# Nanobody mutations against a putative pre-16S rRNA nuclease

The target is a putative pre-16S rRNA nuclease from Candidatus Marinimicrobia.

Target sequence: MDGRILAIDPGGRRVGLALTDPLRIIASPFKTLLINNEDDALKQILQVIVDQEVVEIVVGLPINNRREDSAQTTRVRAFIEKLKSVVTQPVHIIDESYSSVEAERMLHAMGKKVGDDKGALDRLAATVILEQFLAESRR

Starting nanobody, numbered sequentially along the chain: DVQLVESGGGLVQPGGSLRLSCAASESIASIKGIAWYRQGPGEQRELVAVISTGGMIIYADSVKGRFTISRDNAKNMVYLLMSNLRPEDTAVYYCNRPSRNPWGQGTQVTVSS

A model of the two together, with the target as the first chain:
């Protein structure tokens, strides 16, 4: 079948990850990475790509936020270019401005609070990104 | 699929050096990234270093400053020069693309007195 898709919510010190199953039926929270320096995120993501046999990659970028945070947006774009320079997997960008809000709604629906798990919001935001990509890919 | 064949491993004393070689079955100029990985006894395979076609290089923190990855597109080779080796560097070393590509047999590096 199609193989796993990895979604990346590139934050500051925490990067949220979500994965599909190999048949792309379910998008699930996977892991929150703790980032030490500029290249650390890429190293950890390349490890996940190999370990999980990822075949497609989606990165969230809040383009339609009307806020042009040039520092954060520039860092995310630079990360995407570095990733594209190494991997052969397609790298897609999902314009998402509401992933954190939707992630909070999902956490509350599960009966959990923000702060019970420092990384849960990051993982759920990545899940929202991945679900958006899957929905856009359907015809 | 790209065949990548590792060589150059061996037994070395702590503080010593080795150079690993990765030979590709097709032009590495058309292959975006090639990376070295290692797998120690009972451990998962971990990324050691990666080099892109454009010359971007990233190292694992555990080897930064001691290992040097390089590529020679004309010879279709990627190298890993390992210096100041430590017992914890003992592993089977693999080169591969960071993608769905078959793994080679690897080359054993053993750092022991």
């Amino acid at each position: 079948m199609d193989g796993r898709i990895l979604a990346i919510d590139p934050g500051g010190r925490r990067v949220g990850l979500a994965l599909t199953d190999p048949l792309r039926i379910i998008a699930s929270p996977f892991k929150t990475l703790l980032i030490n320096n500029e290249d650390d995120a890429l190293k950890q993501i390349l490890q996940v790509i190999v370990d999980q046999e990822v075949v497609e990659i989606v990165v969230g970028l809040p383009i339609n936020n009307r806020r042009e945070d040039s520092a954060q947006t520039t860092r995310v774009r630079a990360f995407i270019e570095k990733l594209k320079s190494v991997v052969t997997q397609p790298v897609h960008i999902i314009d998402e401005s509401y992933s954190s809000v939707e992630a909070e709604r999902m956490l509350h629906a599960m009966g959990k609070k923000v702060g019970d798990d420092k990384g849960a919001l990051d993982r759920l935001a990545a899940t929202v990104i991945l679900e958006q990509f899957l929905a856009e890919s359907r015809r | 699929d790209v065949q990548l064949v590792e060589s150059g491993g061996g037994l070395v004393q702590p503080g010593g050096s080795l150079r690993l070689s990765c030979a590709a079955s097709e032009s590495i100029a058309s292959i975006k990234g090639i990376a070295w990985y290692r797998q120690g006894p009972g451990e998962q395979r971990e990324l050691v270093a990666v080099i892109s076609t454009g010359g971007m290089i990233i190292y694992a923190d555990s080897v930064k400053g001691r290992f040097t990855i390089s590529r020679d597109n004309a010879k279709n080779m990627v190298y890993l020069l390992m210096s100041n080796l430590r017992p914890e560097d003992t592993a089977v070393y693999y080169c591969n693309r960071p993608s769905r590509n078959p793994w080679g047999q690897g080359t054993q590096v053993t750092v022991s007195s």

Every structure and binding outcome here comes from computation rather than experiment.

## S to A at position 99

Changing S to A at position 99, in CDR3, gives a candidate that ranks lower than the starting design, which remains the template. S99 only grazes target V50, T88 and Q89. A99 rests against target I49 and V50 and makes a backbone hydrogen bond to Q89. These closer contacts do not explain the drop.

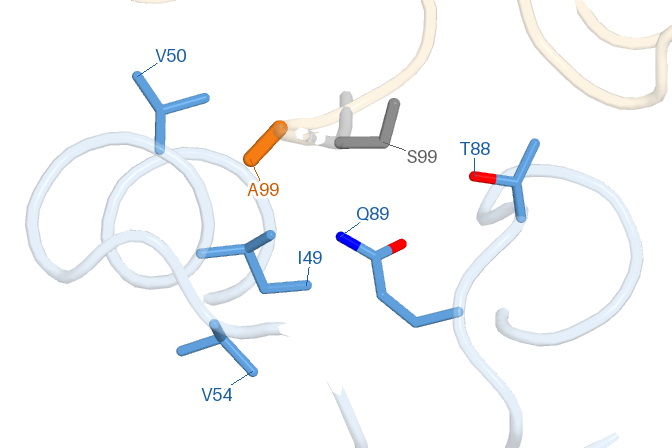
S to A at position 99 near target I49, V50 and Q89, with the old side chain gray, the new one orange and target residues blue. The close-ups each come from a single predicted structure, whose polar contacts are dashed; the description keeps to bonds found in a majority of the models.

## P to E at position 98, S to A at position 99

With P to E at position 98 and S to A at position 99, the model finds binding far less likely. Template P98 lies against target L46 and V86, its backbone hydrogen-bonded to Q89, whereas the candidate cannot be placed reliably. A charge beside those nonpolar residues is a plausible cause, though neither mutation can be blamed alone.

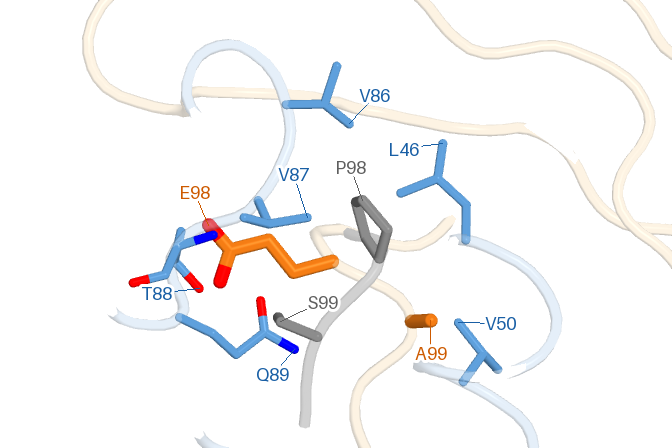
E98 and A99 laid onto the template's pose, near target L46, V50, V86 and Q89.

## P to E at position 98, R to A at position 100

Pairing P to E at position 98 with R to A at position 100 is far inferior by the score. R100 has only glancing contact with target G3, E53, V55 and Q89, and the candidate has no dependable binding mode. Sharing E98 with the previous candidate makes the glutamate the likelier culprit.

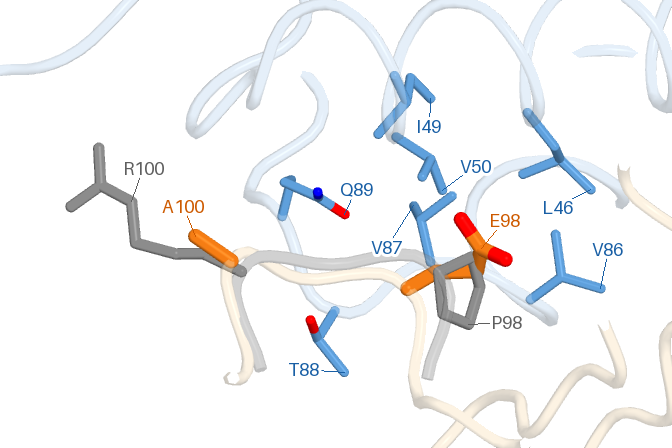
The mutations to E98 and A100, with target L46, V50, V86 and Q89.

## G to E at position 33

G to E at position 33, in CDR1, underperforms heavily in silico. G33 forms a backbone-to-backbone hydrogen bond with target V86, while the mutant's placement is uncertain. Such a close approach probably leaves too little room for a long, charged side chain.

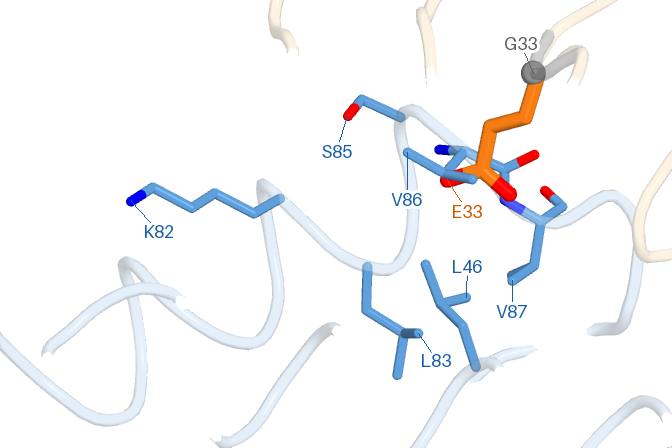
G to E at position 33 laid onto the template's pose, near target L46, S85 and V86.

## M to R at position 56, S to A at position 99

This candidate combines M to R at position 56 with S to A at position 99 and ranks far lower. M56, in CDR2, nestles against target L42, K82 and V86, but no convincing complex emerges after mutation. Because A99 alone costs less, arginine probably adds harm by bringing charge to a largely nonpolar contact.

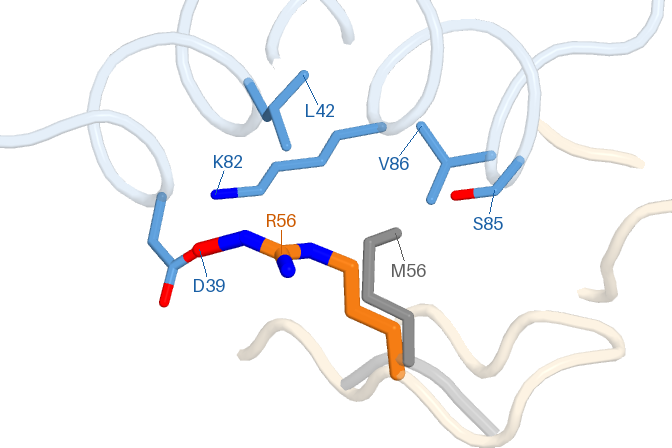
M to R at position 56, with target L42, K82 and V86.

## S to H at position 99

By the model, S to H at position 99 makes binding much less likely. Serine's light contacts with target V50, T88 and Q89 give way to an unresolved binding mode. The histidine ring may be too bulky, although size cannot explain why alanine also loses on this template.

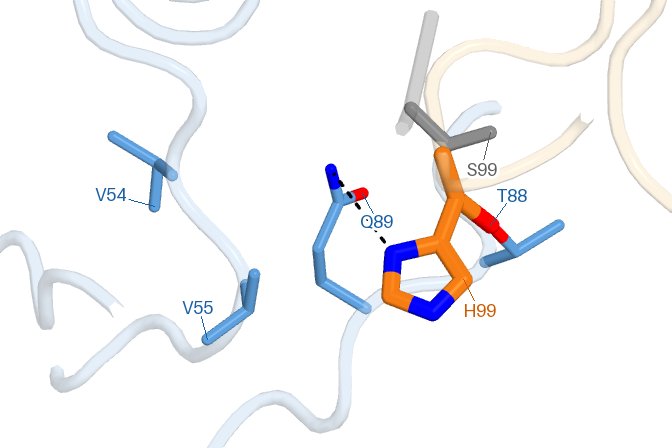
S to H at position 99, with target V54, V55, T88 and Q89.

## P to G at position 98

P to G at position 98 outperforms the template in silico and is carried forward. G98 gives up proline's contacts with target L46 and V86 but keeps the backbone hydrogen bond to Q89. Meanwhile, binder G33 switches its backbone partner from target V86 to S85. Glycine's flexibility may let the binder settle more comfortably against this stretch.

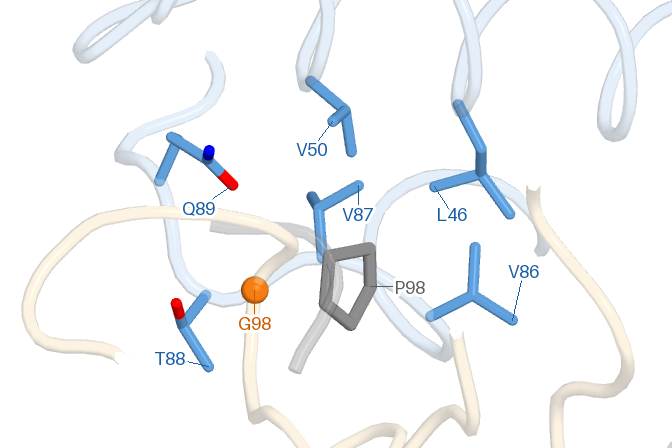
P to G at position 98, with target L46, V86 and Q89.

## Y to D at position 59, N to G at position 101

Against the new template, Y to D at position 59 with N to G at position 101 ranks far lower. Y59 brushes target K43, whereas D59 makes a backbone hydrogen bond to it. G101 loses asparagine's faint contact with target E53, and binder L47 no longer leans on target K43. That lost packing or an overly flexible CDR3 could outweigh the new bond, but the two mutations are not separated.

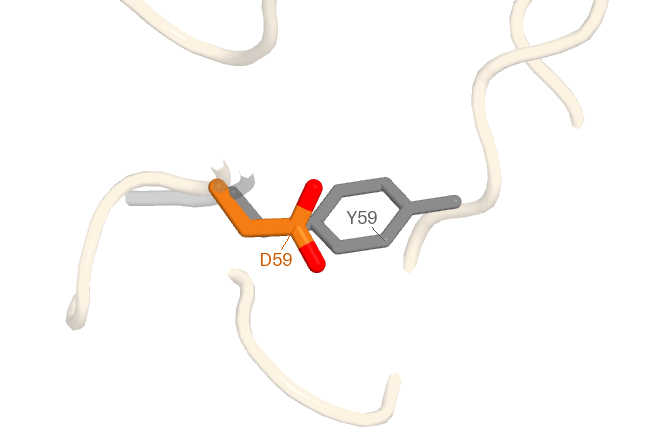
Y to D at position 59, with no target residue near enough to draw.

## G to A at position 33, I to M at position 34

Together, G to A at position 33 and I to M at position 34 are far inferior by the score. In the template, G33 bonds to the backbone of target S85, and I34 has no consistent target contact. The candidate finds no trustworthy placement. Methionine might disturb the support beneath CDR1, though alanine may contribute too.

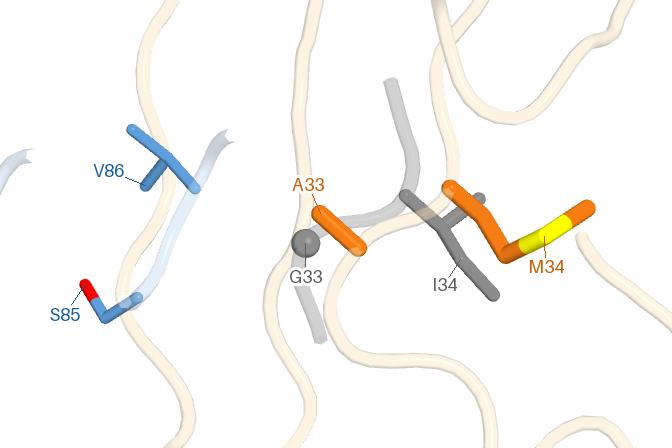
The mutations to A33 and M34, with target S85 and V86.

## I to F at position 58

The candidate with I to F at position 58 is far less likely to bind, by the model. I58 fits against target L42 and K43, while the mutant's position on the target is unclear. Both side chains are hydrophobic, so the larger, rigid ring probably has the wrong shape for this helix surface.

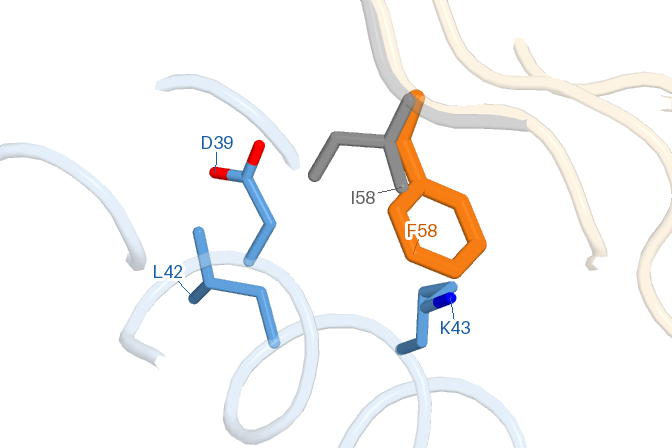
I to F at position 58 laid onto the template's pose, near target D39, L42 and K43.

## G to A at position 33, S to A at position 99

G to A at position 33 plus S to A at position 99 ranks about level with the template, which stays. A33 trades the backbone bond with target S85 for contact with V86, and A99 sits more firmly on target V50 than serine does. Binder M56 and I58 also gain contact with target V86. However, binder L47, R97 and W103 lose their packing against target K43, T88 and V50, respectively. The gains and losses may cancel.

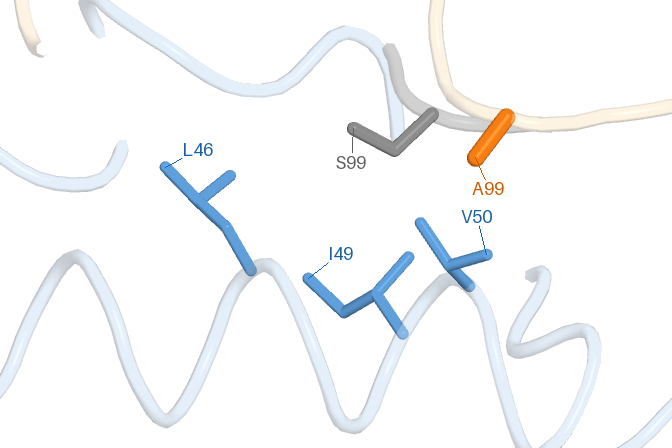
S to A at position 99, with target L46, I49 and V50.

## G to A at position 33, S to T at position 52

Combining G to A at position 33 with S to T at position 52 underperforms in silico. A33 again swaps the bond to target S85 for contact with V86. S52 sits snugly against target S85, whereas T52 only skims S85 and V86. Binder V50, R97 and W103 lose their packing against target V86, T88 and V50, respectively. Threonine's branch may fit poorly, but its effect is not isolated.

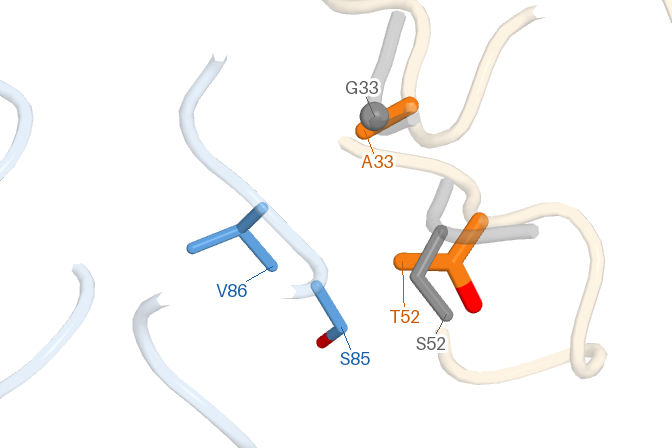
The mutations to A33 and T52, with target S85 and V86.

## R to A at position 100, N to P at position 101

R to A at position 100 with N to P at position 101 is superior by the score, and both mutations enter the template. R100 lightly touches target V55, T88 and Q89, and A100 still grazes the latter two. P101 drops the marginal contact with target E53. The contacts do not account for the gain; stiffening CDR3 or shedding a little-used charged side chain might.

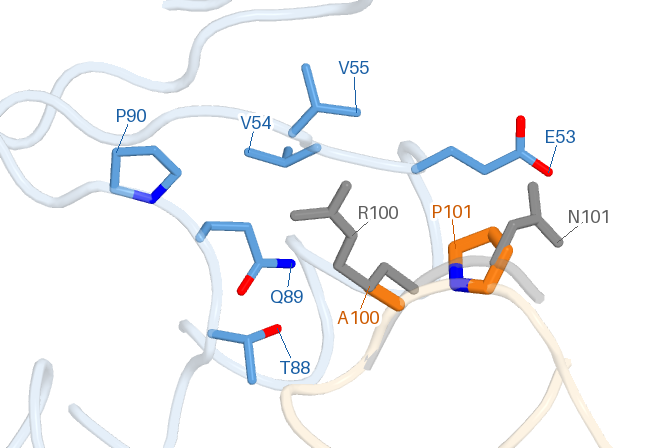
The mutations to A100 and P101, with target E53, V55, T88 and Q89.

## G to E at position 98

Mutating G to E at position 98 sends the candidate far lower in rank. G98 makes a backbone hydrogen bond to target Q89, but E98 yields no credible complex. Here glutamate is isolated, supporting the inference that its charge and length do not suit the surface around target L46 and V86.

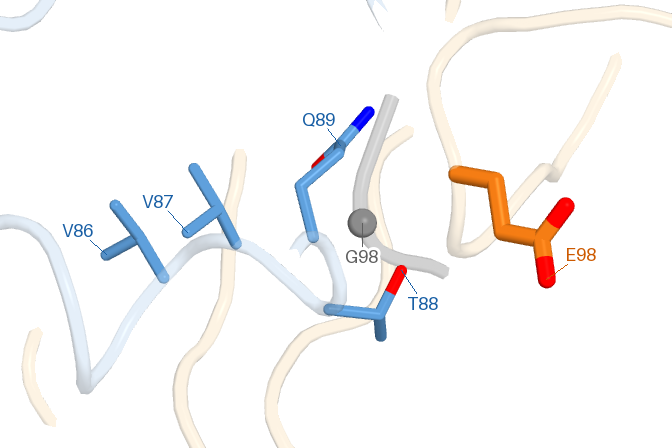
G to E at position 98, with target V86, V87, T88 and Q89.

## S to N at position 52

With S to N at position 52, the candidate is more likely to bind, by the model, and becomes the template. N52 keeps serine's contact with target S85 and adds a hydrogen bond to it, while binder K32 loses its bond to the backbone of target K84. The longer amide side chain may reach a partner that serine and threonine cannot.

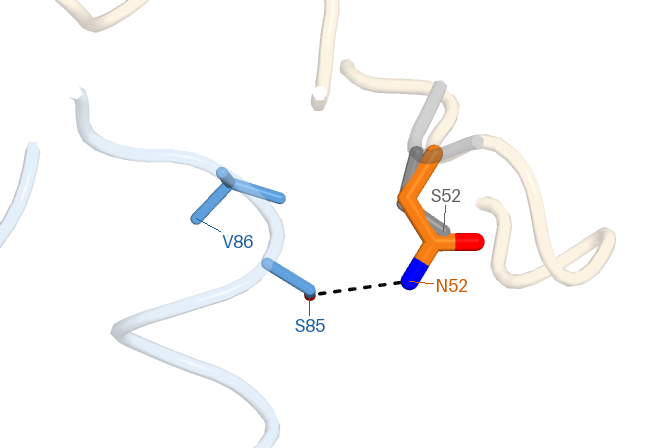
S to N at position 52, with target S85 and V86.

## G to A at position 33, G to E at position 98

G to A at position 33 alongside G to E at position 98 underperforms by a wide margin in silico. The template's glycines make backbone bonds to target S85 and Q89, respectively, and the candidate cannot be positioned with confidence. E98 is the stronger suspect, since every candidate carrying it falls sharply, while A33 is tolerated in one pairing.

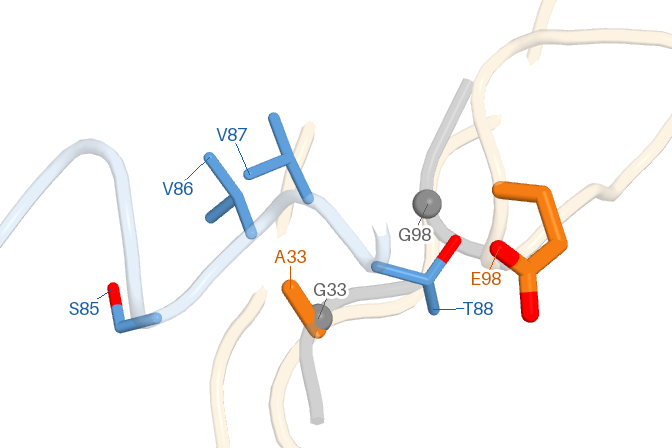
A33 and E98 laid onto the template's pose, near target S85, V86, V87 and T88.

## The resulting design

The best design carries S to N at position 52, P to G at position 98, R to A at position 100 and N to P at position 101. It ranks far higher than the start, and its interface is predicted with moderate confidence.

Final sequence: DVQLVESGGGLVQPGGSLRLSCAASESIASIKGIAWYRQGPGEQRELVAVINTGGMIIYADSVKGRFTISRDNAKNMVYLLMSNLRPEDTAVYYCNRGSAPPWGQGTQVTVSS

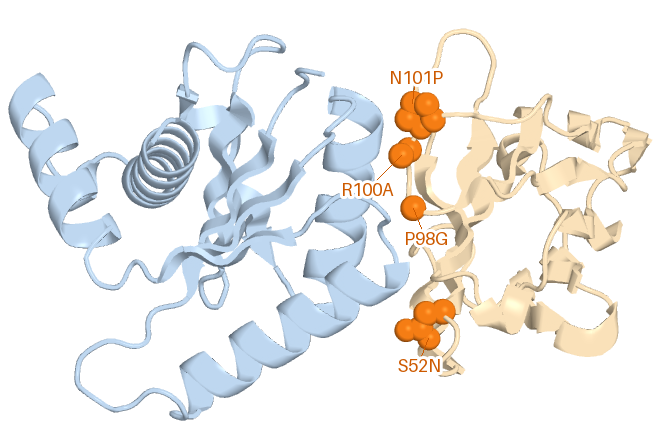
The final complex, with the target pale blue, the binder pale orange and the side chains that differ from the start as orange spheres.

## What the predictions favor

Along the target helix from D39 to V50, the predictions favor nonpolar side chains: binder Y37 and W103 on target V50, L47 on K43 and L46, and M56 and I58 on L42. Binder D61 adds a salt bridge to target K43, while the backbones of binder R45 and L47 bond to target Q47, and that of Y59 to K43. The framework residues among these are untested by mutation.

Along target S85 to Q89, the model prefers a close backbone approach, with glycine at binder position 98 and glycine, or in one pairing alanine, at 33. Binder V50 and R97 cover target V86 and T88, and an asparagine at 52 hydrogen-bonds to target S85. Alanine and proline at 100 and 101 are favored as a pair despite little contact.

The predictions argue against glutamate at binder positions 33 and 98, phenylalanine at 58, histidine at 99 and, less certainly, arginine at 56 and threonine at 52. Alanine at 99 brings closer contact but no predicted benefit.